The target is the acyl carrier protein of Siphonobacter.

Target sequence: MKTSVNHLISSLKKLLNKSFYVYSSVRLNHSFKKDYGLTYQELCELTNELEHLTGQEIAEPSLRSIDTVGDLINAFRSAPLPLQATAVSVPLR

Starting nanobody, numbered sequentially along the chain: QVQLQESGGGLVQAGGSLRLSCAASGSDVSSRMLTWYRQAPGKQREWVATMYRRRFIFYASSVEGRFTLSRDNAKNTVYLQMNSLKPEDTAVYYCNLWERLRHYWGQGTQVTVSS

The two are predicted to dock like this:
Amino acid sequence: MKTSVNHLISSLKKLLNKSFYVYSSVRLNHSFKKDYGLTYQELCELTNELEHLTGQEIAEPSLRSIDTVGDLINAFRSAPLPLQATAVSVPLR
Amino acid sequence: QVQLQESGGGLVQAGGSLRLSCAASGSDVSSRMLTWYRQAPGKQREWVATMYRRRFIFYASSVEGRFTLSRDNAKNTVYLQMNSLKPEDTAVYYCNLWERLRHYWGQGTQVTVSS
């Protein structure tokens, strides 16, 4: 089951606020580097956390090409759910 | 508790090689994000290389082609093979594990490259 766009955006906003100290609004055309000041490392940290939350894995070409919020959302909408291959399926709260 | 222990630093001549190790306990490195950083005196900490879970490895442009990450799952250890070392690679090297919104750091290992 794919995670809803609204759930992804809500989780993303929470992570940006709490863990990366980004307090602005989140818009699909915002660049993680240019608009939020994230390094590529921080984008990978953010993406890794979203993968844990959703149980999904982002393909390497998609991860490498993410620049905007829209790119991230599209990457997750396209990703399969290979739970047995990547993570314990029971999330921690 | 997650703990990281770095080893393998030392003094080496330019052009030489070193292999750094980051042994982890309390977390499985293959399912997490493990990153090497370095910090030279008077400079900000610099990203060097990342192993993203078990699939993707990324390098800073300054080390690409010279440094190689690898993993030994049985030992829960990540290695940074550093070849063709230059004096500008001189720094304290730190490994970092990102897990559940937290950074875990080792104590650092000194790498000194003489000209």
């Amino acid at each position: 089951m794919k995670t809803s766009v609204n759930h992804l955006i809500s989780s993303l906003k929470k992570l940006l606020n709490k863990s990366f100290y980004v307090y602005s609004s989140v818009r699909l055309n915002h660049s993680f580097k240019k608009d939020y000041g994230l390094t590529y490392q921080e984008l990978c940290e953010l993406t890794n956390e979203l993968e844990h939350l959703t149980g999904q894995e982002i393909a390497e070409p998609s991860l490498r090409s993410i620049d905007t919020v829209g790119d991230l959302i599209n990457a997750f909408r396209s990703a399969p759910l290979p739970l047995q291959a990547t993570a314990v399926s029971v999330p921690l709260r | 508790q997650v703990q990281l222990q770095e080893s393998g630093g030392g003094l080496v001549q330019a052009g030489g090689s070193l292999r750094l190790s980051c042994a982890a306990s309390g977390s499985d490195v293959s399912s997490r994000m493990l990153t090497w950083y370095r910090q030279a005196p008077g400079k900000q900490r610099e990203w060097v290389a990342t192993m993203y879970r078990r699939r993707f490895i990324f390098y800073a442009s300054s080390v690409e082609g010279r440094f190689t990450l690898s993993r030994d799952n049985a030992k829960n250890t990540v290695y940074l093979q550093m070849n063709s070392l230059k004096p500008e690679d001189t720094a304290v090297y730190y490994c970092n594990l990102w897990e559940r919104l937290r950074h875990y750091w080792g104590q650092g290992t000194q790498v000194t490259v003489s000209s």

All structures and effects on binding described here come from computation, not experiment.

## Variant 1

What does S31R/R55P/F56T, spanning CDR1 and CDR2, do to the starting nanobody?

It is predicted to be deleterious. Neither design has a reliably modelled binding mode, so contacts cannot say why. The starting sequence remains the baseline.

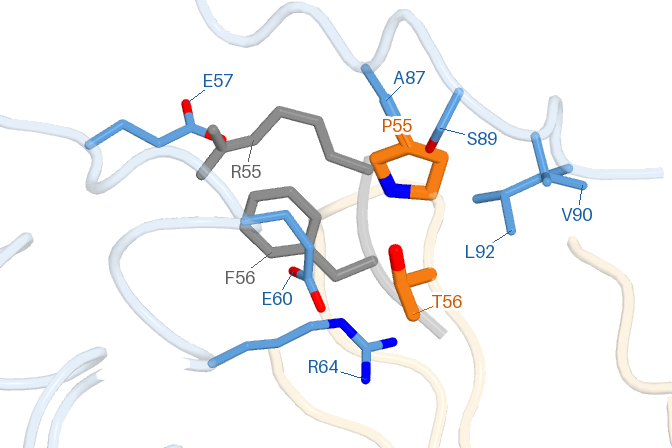
R55P/F56T near target Glu57, Glu60 and Arg64, with old side chains gray, new ones orange and target residues blue. In every panel, a dashed line is a polar contact in that particular model; the text follows the consensus of the predictions, so the two can differ.

## Variant 2

What follows from adding a hydroxyl in CDR2 with F58Y?

The modelled interaction gets weaker. The nanobody's placement is still uncertain, leaving the loss unexplained.

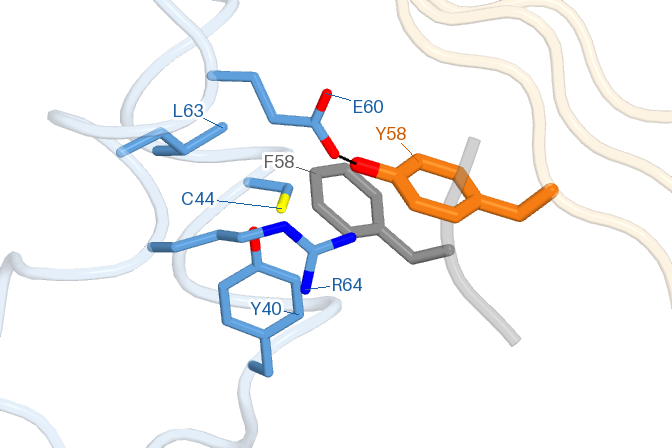
F58Y with target Tyr40, Cys44 and Glu60.

## Variant 3

How does Y52Q, trading a CDR2 ring for an amide, fare?

It is predicted to be deleterious. Without a dependable complex before or after, no particular contact can be blamed.

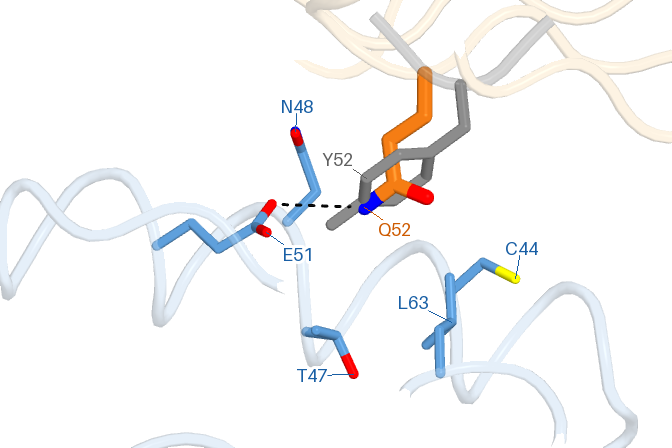
Y52Q with target Cys44, Asn48 and Glu51.

## Variant 4

What happens when S31D/M33R/R55K adds two charges to CDR1 and swaps a basic residue in CDR2?

Predicted binding weakens. The docking remains unresolved, and the three effects cannot be separated.

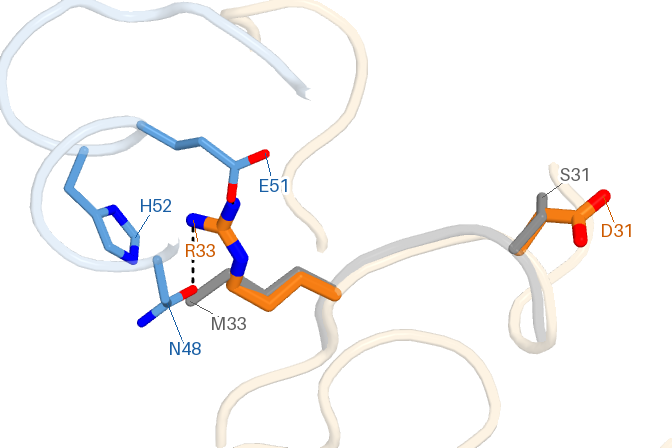
S31D/M33R with target Asn48, Glu51 and His52, the old binder overlaid on the new pose.

## Variant 5

What comes of I57T, which puts a smaller, polar residue in CDR2?

The modelled interaction gets stronger, and this becomes the baseline. A credible binding mode now emerges, yet the binder's Thr57 only grazes target Glu60 and Arg64. The benefit may be indirect, perhaps through the shape of the loop.

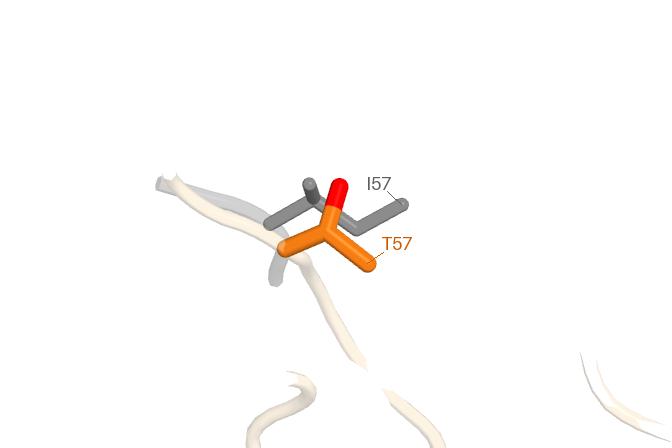
I57T, with no target residue close enough to be drawn.

## Variant 6

How does the baseline respond to R100F in CDR3?

The substitution is predicted to be beneficial and is kept. The binder's Arg100 made only glancing contact with target Glu49, whereas Phe100 rests against target His52. Ring-to-ring packing plausibly offers more than a charge with no firm partner.

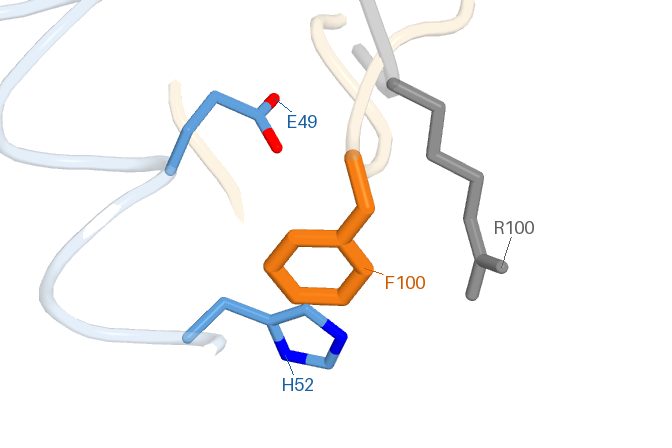
R100F with target Glu49 and His52.

## Variant 7

What is the effect of T50Y/F58M in CDR2?

It is predicted to be strongly deleterious. The binder's Thr50 hydrogen-bonded to target Gln41, while Tyr50 merely leans on it. Phe58 covered target Tyr40, Gln41 and Cys44, but Met58 just brushes Tyr40. The binder's Trp47 also loses its bond to Gln41. New contacts from binder Arg32 to target His52 apparently cannot compensate.

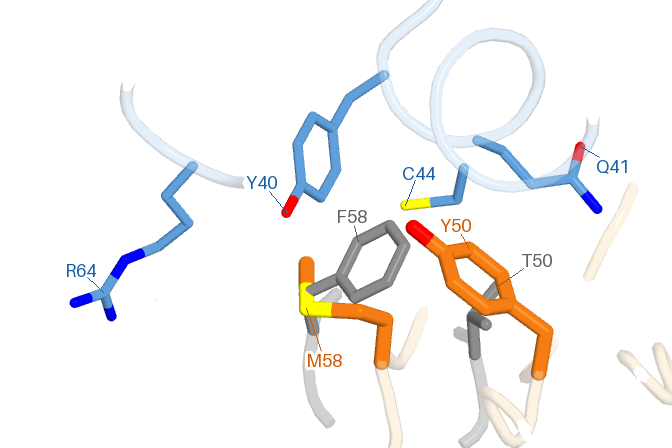
T50Y/F58M with target Tyr40, Gln41 and Cys44.

## Variant 8

And T50S/F58R, at the same positions?

The modelled interaction gets much weaker, and the binding mode becomes uncertain. Serine retains the hydroxyl that bonded to target Gln41, but arginine replaces a well-packed ring with a flexible charge. That seems the likelier culprit, though neither substitution is tested alone.

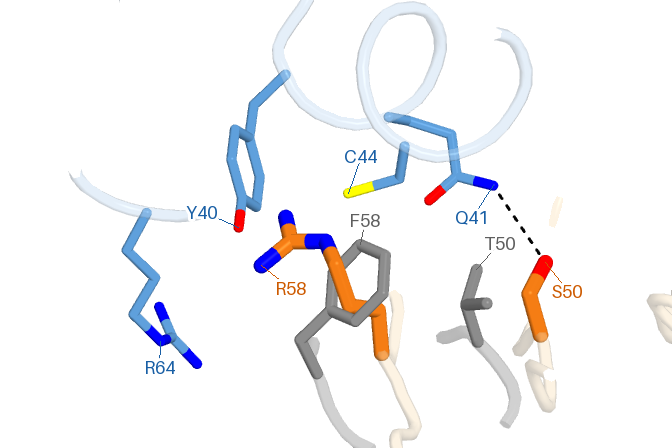
T50S/F58R with target Tyr40, Gln41 and Cys44.

## Variant 9

What does R54S/F56A/F58P do in CDR2?

Predicted binding falls sharply, and no reliable complex remains. The binder's Arg54 had no lasting contact, but Phe56 lay against target Glu60 and Phe58 against Tyr40, Gln41 and Cys44. Removing both rings probably strips away packing, and proline may distort the backbone.

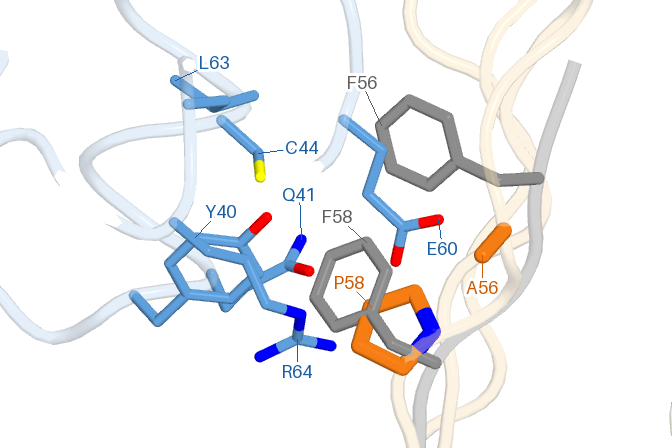
F56A/F58P with target Tyr40, Cys44 and Glu60, the variant overlaid on the earlier design's pose.

## Variant 10

How does M33S/R54I/W98Y, touching all three CDRs, compare?

It is predicted to be highly deleterious, and the nanobody can no longer be placed reliably. Its Met33 had packed against target Cys44, Glu45 and Asn48, and Trp98 against Glu45 and Glu49, with a hydrogen bond to the latter. Arg54 had no stable partner. Serine may be too small and tyrosine too polar here, but their effects are entangled.

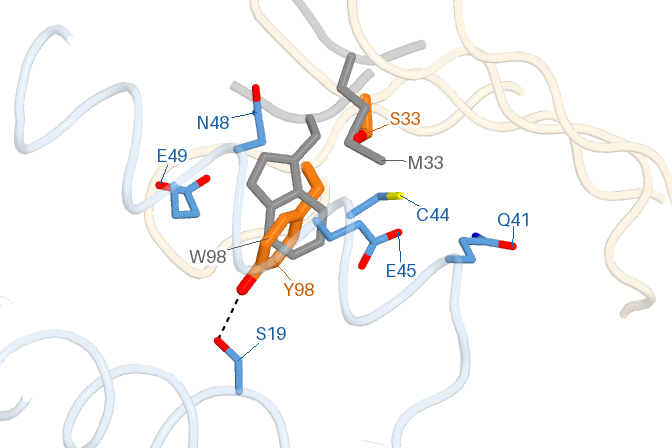
M33S/W98Y with target Cys44, Glu45, Asn48 and Glu49.

## Variant 11

What results from R54L/F58Y in CDR2?

The modelled interaction gets far weaker. Binder position 54 stays free of persistent contacts. Tyr58 still packs against target Tyr40 and Cys44, and now hydrogen-bonds to Gln41 instead of packing on it. These modest changes hardly explain so large a loss, although F58Y alone was also unfavorable in the starting design.

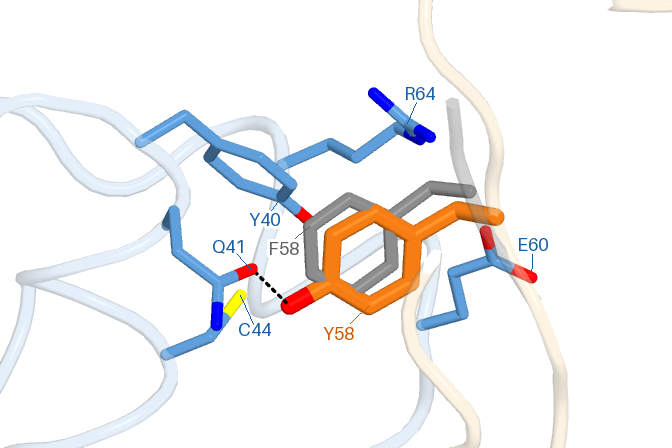
F58Y with target Tyr40, Gln41 and Cys44.

## Variant 12

What does R55S/W98F/E99D, in CDR2 and CDR3, bring?

It is predicted to be beneficial, and all three substitutions carry forward. The binder's Glu99 had no consistent contact, whereas the shorter Asp99 hydrogen-bonds to target Asn48 and His52, despite lying near the like-charged Glu49. Phe98 keeps tryptophan's packing against target Glu45 and Glu49 without its hydrogen bond. Ser55 gives up arginine's salt bridges to target Glu51 and Glu57, while binder Arg53 shifts from Asn48 toward Glu57 and the Ile58 backbone. The new contacts may outweigh the losses, but no single substitution can be credited.

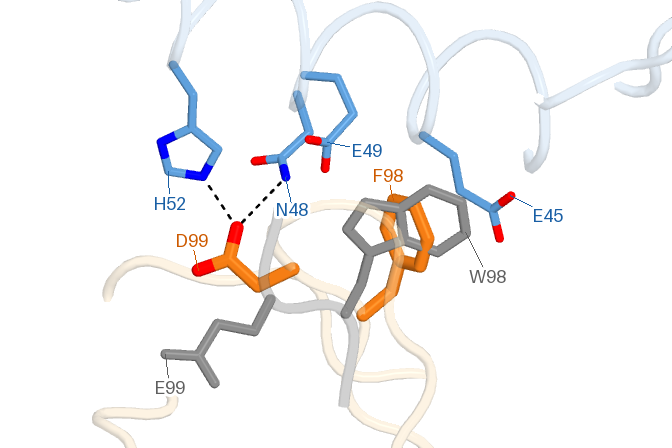
W98F/E99D with target Glu45, Asn48, Glu49 and His52.

## Variant 13

What is the outcome of D28G/M33L in CDR1?

The modelled interaction gets stronger, giving a new baseline. Binder position 28 has no sustained contact either way. Leu33 keeps methionine's packing against target Cys44 and Glu45 but not Asn48. The neighboring Arg32 gains a hydrogen bond to target Asn48, a salt bridge to Glu51 and packing on His52. This may offset the hydrogen bonds lost from binder Trp47 and Thr50 to target Gln41, and a salt bridge lost from binder Arg54 to target Glu57.

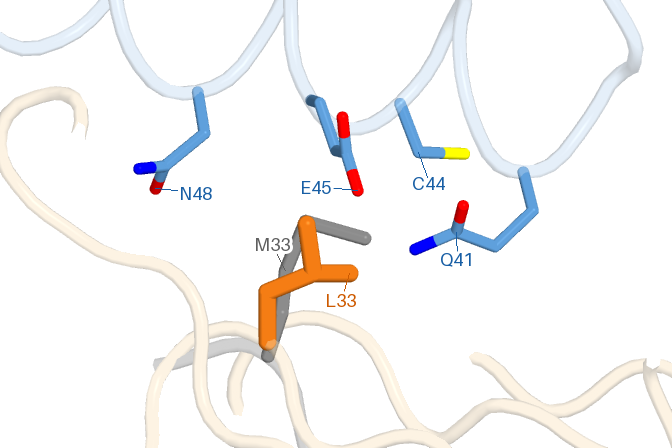
M33L with target Cys44, Glu45 and Asn48.

## Variant 14

What happens with Y52F/R53S/F98Y, in CDR2 and CDR3?

The combination is predicted to be severely deleterious, leaving no trustworthy binding mode. The binder's Tyr52 had hydrogen-bonded to target Glu51 and the Asn48 backbone, and Arg53 had formed a salt bridge with Glu51. Losing the hydroxyl and the charge together probably undoes this polar anchor. Tyr98 also adds a hydroxyl to a ring that packed against target Glu45 and Glu49.

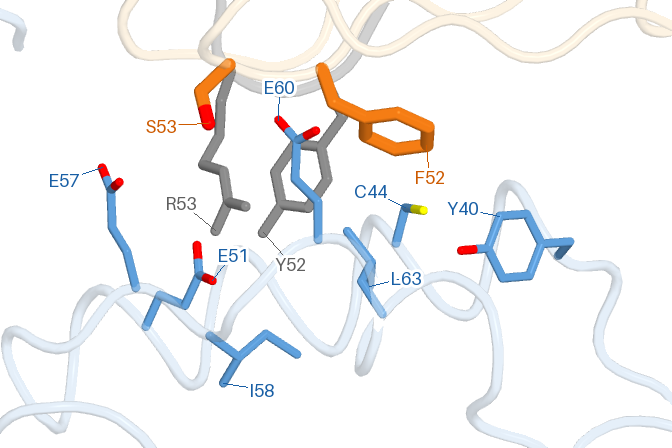
Y52F/R53S with target Glu51, Glu57 and Ile58, the variant overlaid on the earlier design's pose.

## Variant 15

How does R53Q/R54G/L101F, across the same two loops, fare?

Predicted binding weakens. The binder's Gln53 preserves arginine's contacts with target Glu57 and the Ile58 backbone, but its link to Glu51 drops from a salt bridge to a hydrogen bond. Position 54 remains unengaged, and Phe101 meets target Leu15 and Glu49 as leucine did. The missing charge is a plausible cause, though not isolated here.

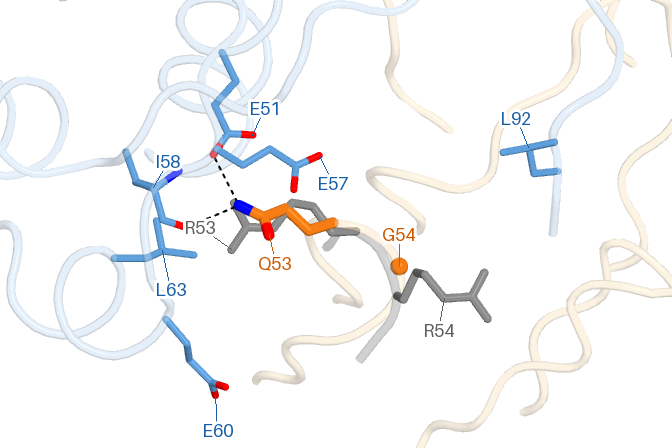
R53Q/R54G with target Glu51, Glu57 and Ile58.

## Variant 16

What follows when D99E/F100R restores two original CDR3 residues?

The change is predicted to be deleterious. The longer Glu99 loses aspartate's hydrogen bonds to target Asn48 and His52. The binder's Arg100 packs against and hydrogen-bonds to His52, but the backbone bond to target Glu49 disappears. A precise fit appears to matter more than touching His52 alone.

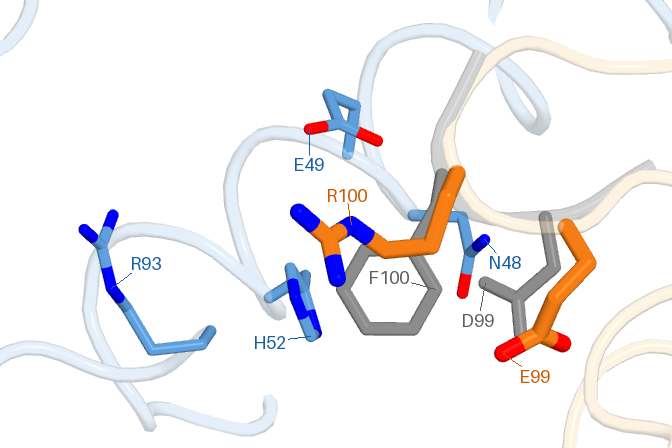
D99E/F100R with target Asn48, Glu49 and His52.

## Variant 17

What does R53Y do on its own in CDR2?

The modelled interaction gets weaker. The binder's Tyr53 still lies against target Glu57, but loses the salt bridge to Glu51 and the hydrogen bond to the Ile58 backbone. This acidic patch seems to need more than packing.

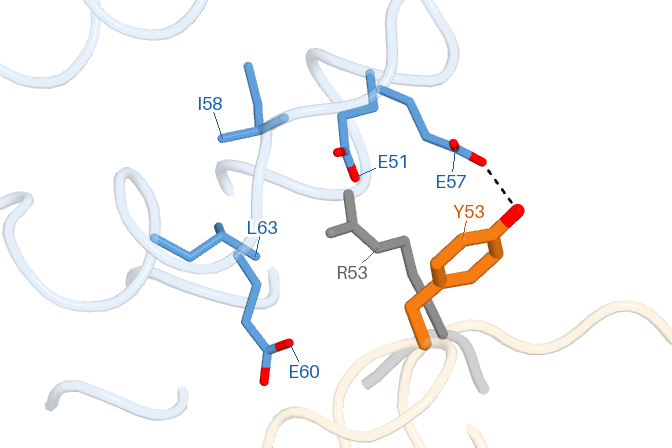
R53Y with target Glu51, Glu57 and Ile58.

## What the predictions favor

The best design is variant 13, carrying D28G/M33L/R55S/I57T/W98F/E99D/R100F. It has a confidently modelled interface and is predicted to bind far better than the starting nanobody.

Final sequence: QVQLQESGGGLVQAGGSLRLSCAASGSGVSSRLLTWYRQAPGKQREWVATMYRRSFTFYASSVEGRFTLSRDNAKNTVYLQMNSLKPEDTAVYYCNLFDFLRHYWGQGTQVTVSS

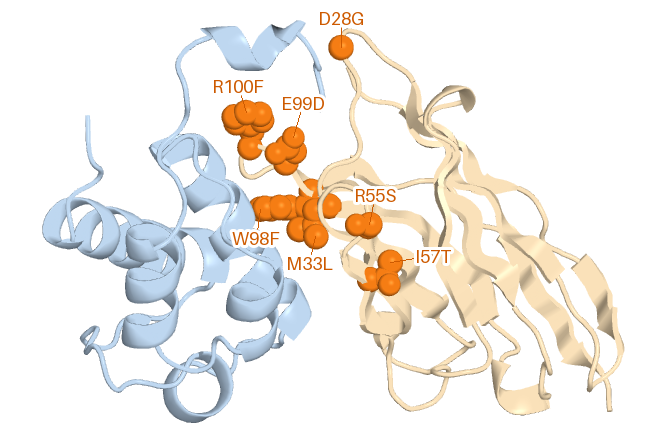
The final complex, with the target pale blue, the binder pale orange and side chains that differ from the start as orange spheres.

The predictions favor nonpolar packing along the target's helices. The binder's Phe58 covers Tyr40, Gln41 and Cys44, while Phe56 reaches Tyr40, Glu60, Leu63 and Arg64. Binder Leu33 sits on Cys44 and Glu45, Phe98 on Glu45 and Glu49, Phe100 on His52, and Leu101 on Leu15 and Glu49.

Around that packing, they favor well-placed polar groups. Binder Arg32 and Arg53 supply positive charge to target Glu51 and Glu57, and Tyr52 offers both a ring and a hydroxyl near Asn48 and Glu51. The short Asp99 bonds to target Asn48 and His52, and binder Thr35 and Tyr37 bond to Gln41. Threonine is preferred to isoleucine at binder position 57, despite making little contact.

The predictions argue against replacing the binder's Phe58, even with tyrosine, removing the charge at 53, or giving up Tyr52. Both variants with tyrosine at 98 also fare poorly, although each carries other substitutions.